Refining a minibinder against lumazine synthase

The target is 6,7-dimethyl-8-ribityllumazine synthase from Gemmatimonas aurantiaca, an enzyme of riboflavin biosynthesis.

Target sequence: MAEFSGEPRGEGRRIVVVASRFNEGVTVPLAEGAVSALVGKGVAFDNIDVLWVPGAWELPVAVRRALSSERYDAAVAVGAVIRGDTPHFDIVAGETARGLMEASRDFDVPVTLGLLTTDTLEQAEARAGGVHGNKGADAALAALEVLDLFDRALPANDYDEDGE

The starting design is a helical minibinder of 67 residues: RLLFMIFLALAEDQGEKGIPMAKDVLKKFGFTKELRKEAIAAYEEFLETGDEAKFEEKVEKVDEANQ

Backbone model:
Amino acid sequence: MAEFSGEPRGEGRRIVVVASRFNEGVTVPLAEGAVSALVGKGVAFDNIDVLWVPGAWELPVAVRRALSSERYDAAVAVGAVIRGDTPHFDIVAGETARGLMEASRDFDVPVTLGLLTTDTLEQAEARAGGVHGNKGADAALAALEVLDLFDRALPANDYDEDGE
Amino acid sequence: RLLFMIFLALAEDQGEKGIPMAKDVLKKFGFTKELRKEAIAAYEEFLETGDEAKFEEKVEKVDEANQ
């Protein structure tokens, strides 16, 4: 039995952060947490793009468009959907998450979830802290860990073609 | 705010090796040469002291002066 895990190594990675503007008091800190975590792990600043969309509903299509450009190794989606801000809370939260998972599956690259779905604004603010305790940072690190895991154990192309 | 978050992440994870990237970030944010020197001095001081609160204070002061 062989066991593999990745480390959050950013060197040479190209990452897109896709962030919703709705609830900017939460989503700006989430995006900042993601960017700072990526840079801290060695992602070159020029290799990070941030795309701002109006709301969480637009996160999947923007991620899909970014990944189809083949400019990025992974995407980090950040947003906040707070119960009471929209009468369609369950639909927006559910379809956004589904769309992001489908994009990850369709392009075979990590799309990590920094989408907060909370009952109150205060709950979302608590998860969008500075460098410590930030869900956007956690999502960025997870993307790097998965990329590193794939490089070590599961290369994206044919699993033995370049080996010999 | 973003600047301090980046600097703290670089310092904690890469230490002295993070300085070239910190300089690159400062240039991309449009900092003057004098303010870049001041920000890097704060970074280096943090590596020696570990005083995060003072690091934040100095980086935020430099960031405000650039605006």

The site follows a target helix through P29, E32, V35, S36, V39, G40 and K41, turns through the loop G42 to A44, and ends at F45 and D46. At the start, the binder's first helix lies along the target helix and also reaches target G130 and V131, while its second helix covers the loop and the residues just beyond it.

All structures and outcomes here come from a structural model, so they are plausible predictions that no experiment has checked. Each variant is made from the template, meaning the best design so far, and is compared with it. Mutations always refer to the binder.

1. L10F, in the first helix, makes the modelled interface deteriorate sharply. In the template, L10 rests against target V39 and G40; with phenylalanine, the model finds no reliable way to dock the binder. Glycine has no side chain, so a residue facing it lies close to the target's backbone, where a rigid aromatic ring may not fit. Leucine stays.

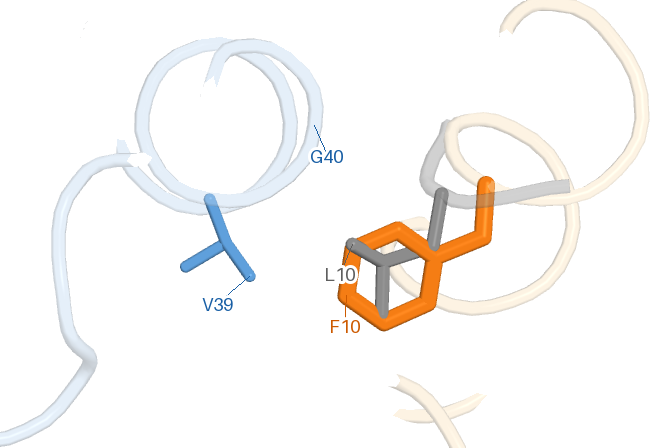
The L10F mutation beside target V39 and G40, with the old side chain in gray, the new one in orange and the target's residues in blue. Here and below, any dashes link polar atoms that lie close in one sampled model; the text follows the consensus of the predictions, so the two can differ.

2. M5K/E38Q leaves predicted affinity about where it was. Binder M5, in the first helix, lies against target E32, G130 and V131, and lysine exchanges that packing for a salt bridge to E32. Binder position 38, in the third helix, has no lasting contact with the target as either residue. The new charge pair may roughly repay the lost packing, though the two mutations are not tested apart. Neither is kept.

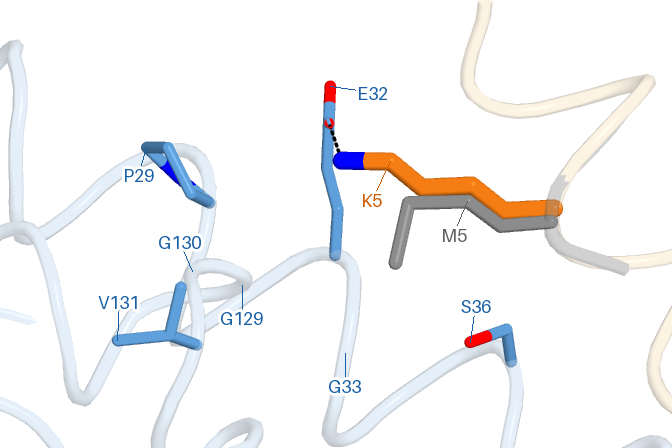
M5K, shown with target residues including E32, G130 and V131.

3. With D13N, in the first helix, the design ranks higher. The aspartate packs against target K41 and forms a salt bridge with it. Asparagine, similar in size but neutral, hydrogen-bonds to K41 and packs against both K41 and G40, and binder A9 gains a contact with target S36. A plausible reading is that the amide sits more comfortably by the end of the target helix, where backbone carbonyls make a negative charge less welcome. This variant becomes the template.

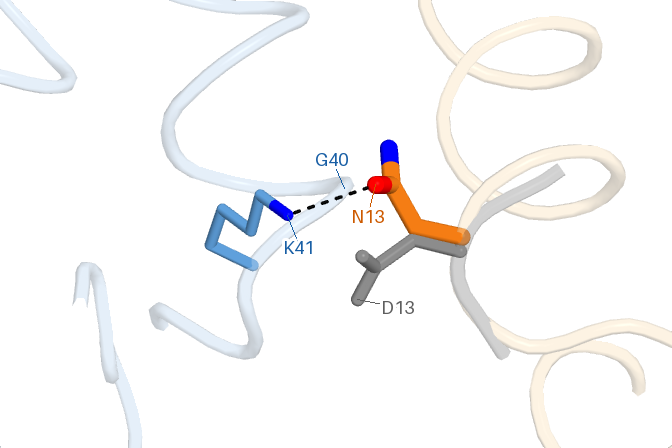
D13N next to target G40 and K41.

4. F29M, in the second helix, is computed to be favorable. Both the old and the new side chain pack against target F45, so the contacts alone do not explain the gain. Methionine is still hydrophobic but more flexible, and it may adapt to the face of the target's ring more easily than another ring does. M29 is carried forward.

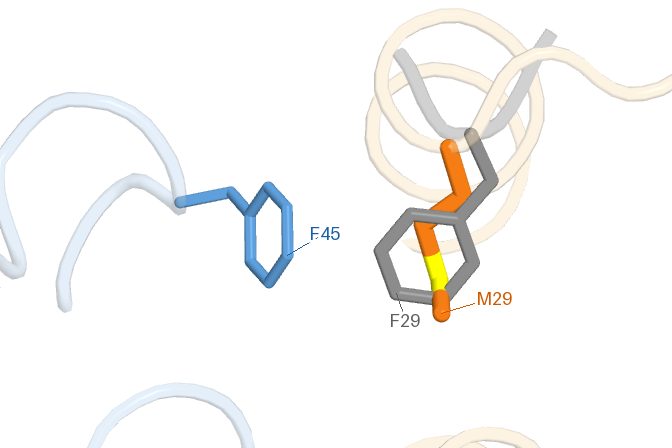
F29M and the neighboring target residue F45.

5. Predicted affinity rises with K27E/K37P. Binder position 27 is in the second helix and position 37 in the third, and neither holds a contact with the target before or after. Any benefit is presumably indirect: removing the lysines makes the binder more negative, and proline restricts the local backbone. The gain cannot be assigned to either mutation, and both enter the template.

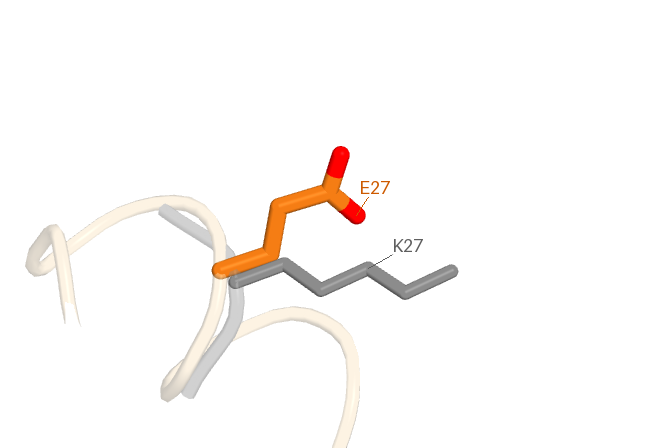
K27E, with no target residue near enough to be drawn.

6. I6V, in the first helix, ranks far lower. In the template, I6 touches target S36, V39 and F45, bridging the target helix and the phenylalanine beyond the loop. Valine is only one methylene group smaller, yet the variant has no dependable docked position. The extra reach of isoleucine probably fills the space between these target residues, so even a conservative trim is costly. I6 is retained.

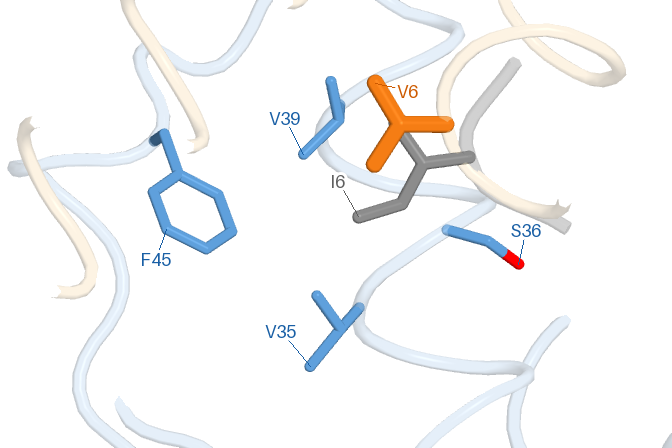
I6V laid onto the template's pose, among target V35, S36, V39 and F45.

7. L10F, now made on the updated template, is again computed to be strongly unfavorable. The packing of leucine against target V39 and G40 gives way to a complex that the model cannot settle. The mutations adopted since the first variant evidently do not help the ring fit, which suggests a local constraint of shape. The template keeps L10.

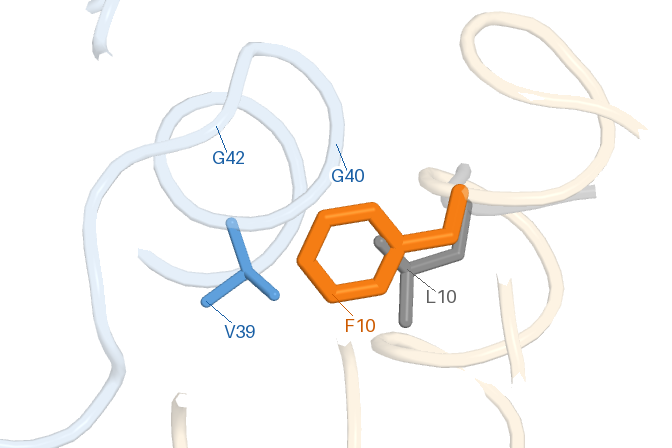
L10F superimposed on the template's pose, near target V39, G40 and G42.

8. R36Q, in the third helix, makes no appreciable difference to the ranking. Neither arginine nor glutamine engages the target consistently from here, so exchanging a charged side chain for a neutral polar one has little to act on. The mutation is not adopted.

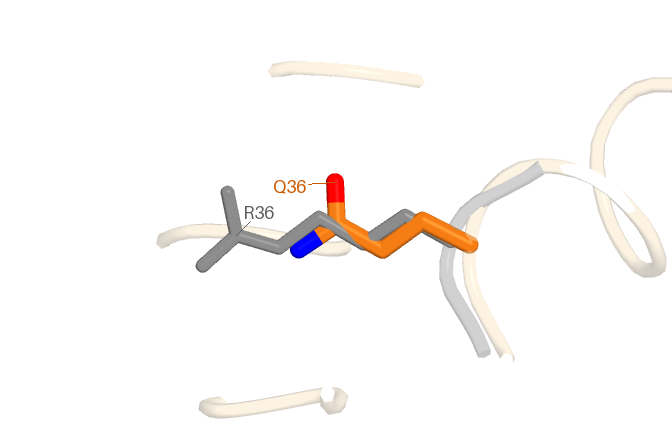
R36Q, which has no target residue close enough to show.

9. N13F/M21E causes a steep fall in predicted affinity. In the template, N13 hydrogen-bonds to target K41 and packs beside G40, while M21, in the second helix, lies on target V39 and G42. The variant cannot be placed on the target with confidence. Phenylalanine gives up the hydrogen bond and adds bulk, and glutamate brings a charge to a patch of aliphatic carbon and backbone. Either could be responsible, and both are discarded.

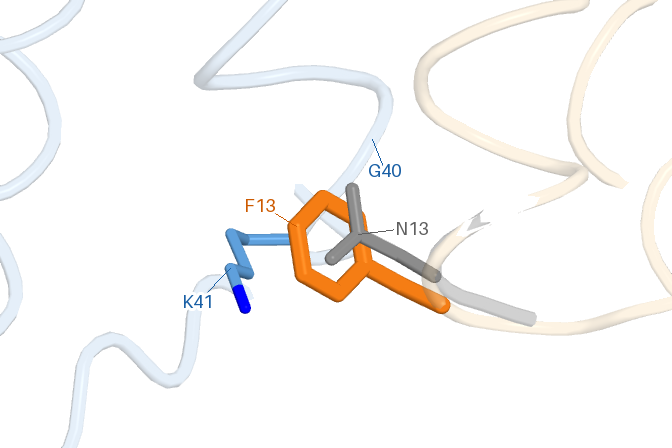
N13F overlaid on the template's pose, with target G40 and K41.

10. The modelled interface improves with R1S/M5K. Binder R1, just ahead of the first helix, packs against target P29 and forms a salt bridge with E32, whereas serine makes no persistent contact. K5 again gives up the methionine's packing on target E32, G130 and V131 and pairs with E32. In effect, the salt bridge moves from the binder's tip into its helix.

M5K brought no gain in variant 2, where R1 was still present, so the lysine may work best without a second positive residue competing for E32. That is only an inference, since the templates differ and R1S is never tested alone. Both mutations are carried forward.

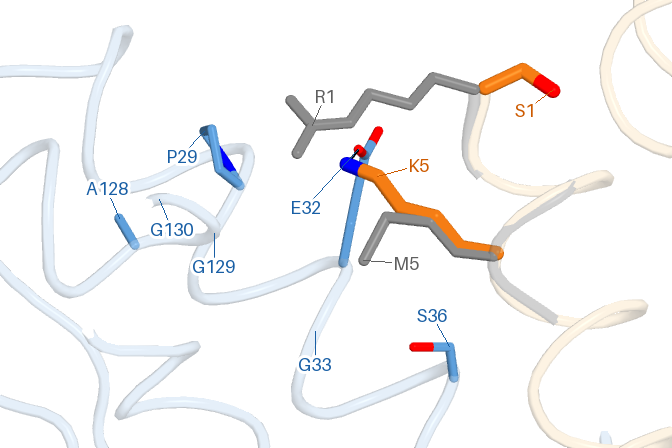
R1S/M5K, with nearby target residues including P29, E32 and S36.

11. I6V/N13Q ranks far below the template. These first-helix mutations shorten the side chain that meets target S36, V39 and F45 and lengthen the amide that meets G40 and K41, and no convincing complex results. Because I6V was enough to do this in variant 6, the outcome says little about glutamine at position 13. The template is unchanged.

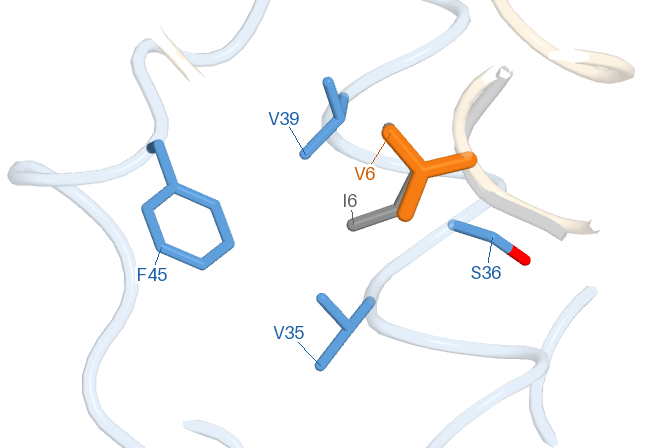
I6V placed on the template's pose, facing target V35, S36, V39 and F45.

12. A9G, in the first helix, is computed to be highly unfavorable. The methyl group of A9 sits against target S36. Glycine loses this contact and only grazes target G40, while binder L10 loses its own contact with G40. Removing the methyl probably leaves a gap between closely packed helices, and glycine also tends to destabilize a helix. Alanine stays.

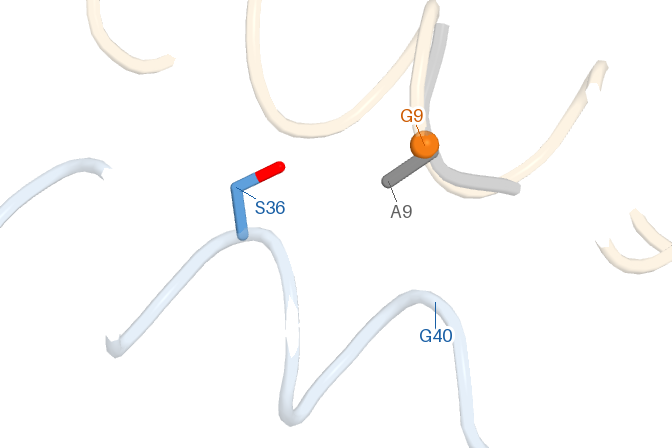
A9G opposite target S36 and G40.

13. With M21Q, in the second helix, the design ranks about level with the template. Glutamine preserves the packing on target V39, lets go of G42 and adds a hydrogen bond to the backbone of V43. Binder L10 again loses touch with target G40, so that loss alone is unlikely to explain variant 12. Glutamine has nearly the reach of methionine, and its hydrogen bond may offset the reduced packing. With no clear gain, M21 remains.

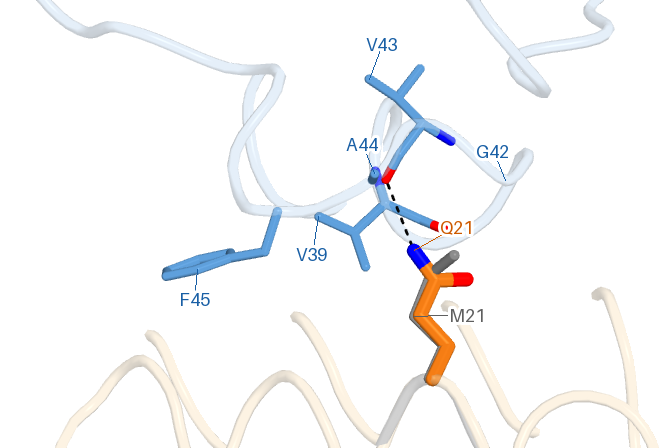
M21Q by target V39, G42, V43, A44 and F45.

14. M21S, at the same position, makes predicted affinity fall sharply. The methionine's contacts with target V39 and G42 are gone, and the model reaches no trustworthy binding arrangement. Since glutamine is tolerated, polarity as such is unlikely to be the problem. Serine is probably too short either to cover V39 or to reach the loop's backbone, and it is not kept.

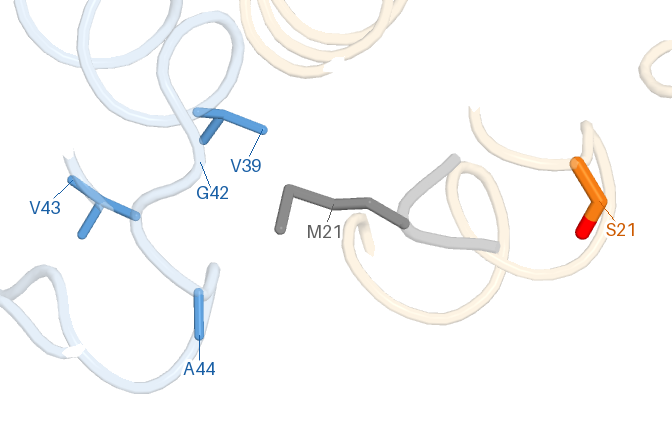
M21S mapped onto the template's pose, with target V39, G42, V43 and A44.

15. L10W makes the modelled interface deteriorate severely. Tryptophan replaces the leucine lying on target V39 and G40, and the binder's placement becomes uncertain, as it does with phenylalanine. Both aromatic residues are hydrophobic, so their size and flat shape are the likelier obstacles at this close approach to the target. Leucine is retained.

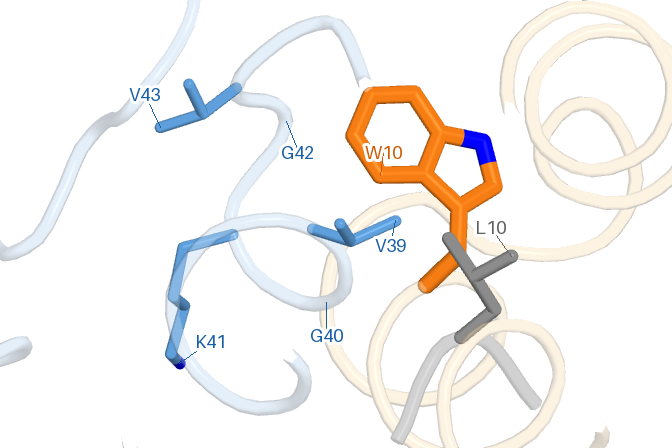
L10W set onto the template's pose, alongside target V39 through V43.

16. V25I/K28A, in the second helix, ranks much lower. In the template, V25 and K28 both pack against target F45, and K28 also touches D46 and forms a salt bridge with it. The variant yields no well-defined complex. Alanine removes the charge and most of the lysine's aliphatic stem, while isoleucine could crowd F45. Their separate effects are unknown, and neither is adopted.

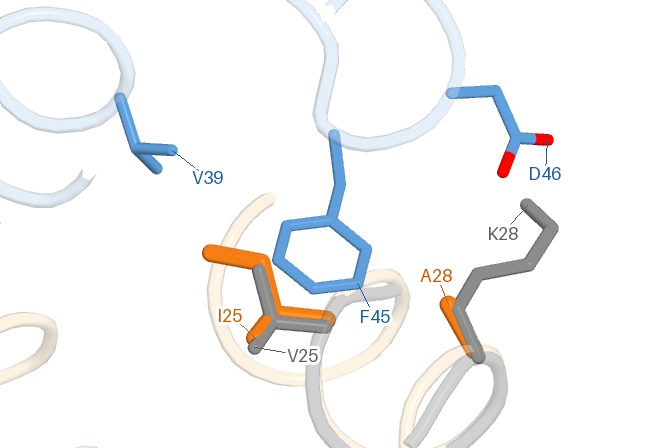
V25I/K28A laid over the template's pose, near target V39, F45 and D46.

17. E52V, in the fourth helix, leaves predicted affinity essentially unchanged. Neither glutamate nor valine stays in contact with the target, so the added hydrophobic surface has no target partner. The template keeps E52.

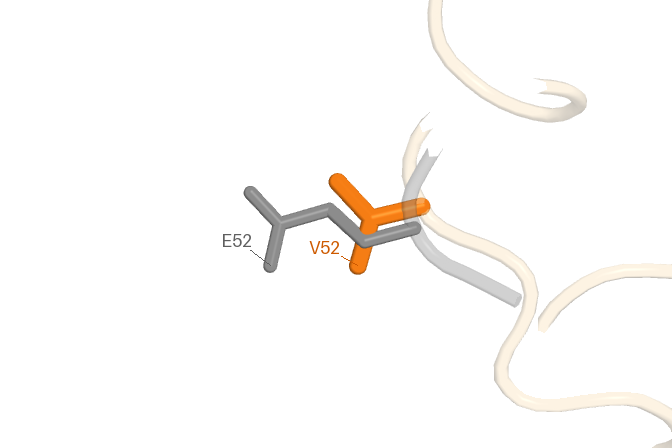
E52V, with no target residue within drawing distance.

The best design overall is variant 10, which carries R1S/M5K/D13N/K27E/F29M/K37P. It ranks far higher than the starting design, and its interface is modelled with confidence.

Final sequence: SLLFKIFLALAENQGEKGIPMAKDVLEKMGFTKELRPEAIAAYEEFLETGDEAKFEEKVEKVDEANQ

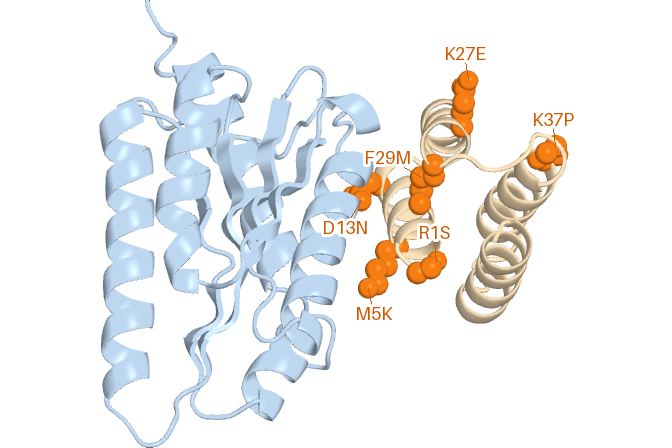
The whole final complex, with the target in pale blue, the binder in pale orange and the side chains that differ from the start as orange spheres.

For this target, the predictions favor a closely fitted aliphatic center on the binder's first helix: isoleucine at position 6 against target S36, V39 and F45, alanine at 9 against S36, and leucine at 10 against V39 and G40. They disfavor trimming positions 6 or 9 and placing an aromatic ring at 10. On the second helix, they favor a long, neutral side chain at 21, with methionine and glutamine about equal and serine apparently too short. Around target F45, methionine is preferred to phenylalanine at 29, and V25 and K28 are best left in place, the lysine also pairing with target D46.

Around this center, the predictions favor asparagine over aspartate at 13, facing target K41, and lysine at 5, paired with target E32, in combination with serine at 1. Binder L2 on target E32 and V35, and binder Q14 bonded to the backbone of target G40, complete the interface but are untested. Away from the site, K27E/K37P helps as a pair for reasons the contacts do not reveal, while the other distant mutations show no computed benefit.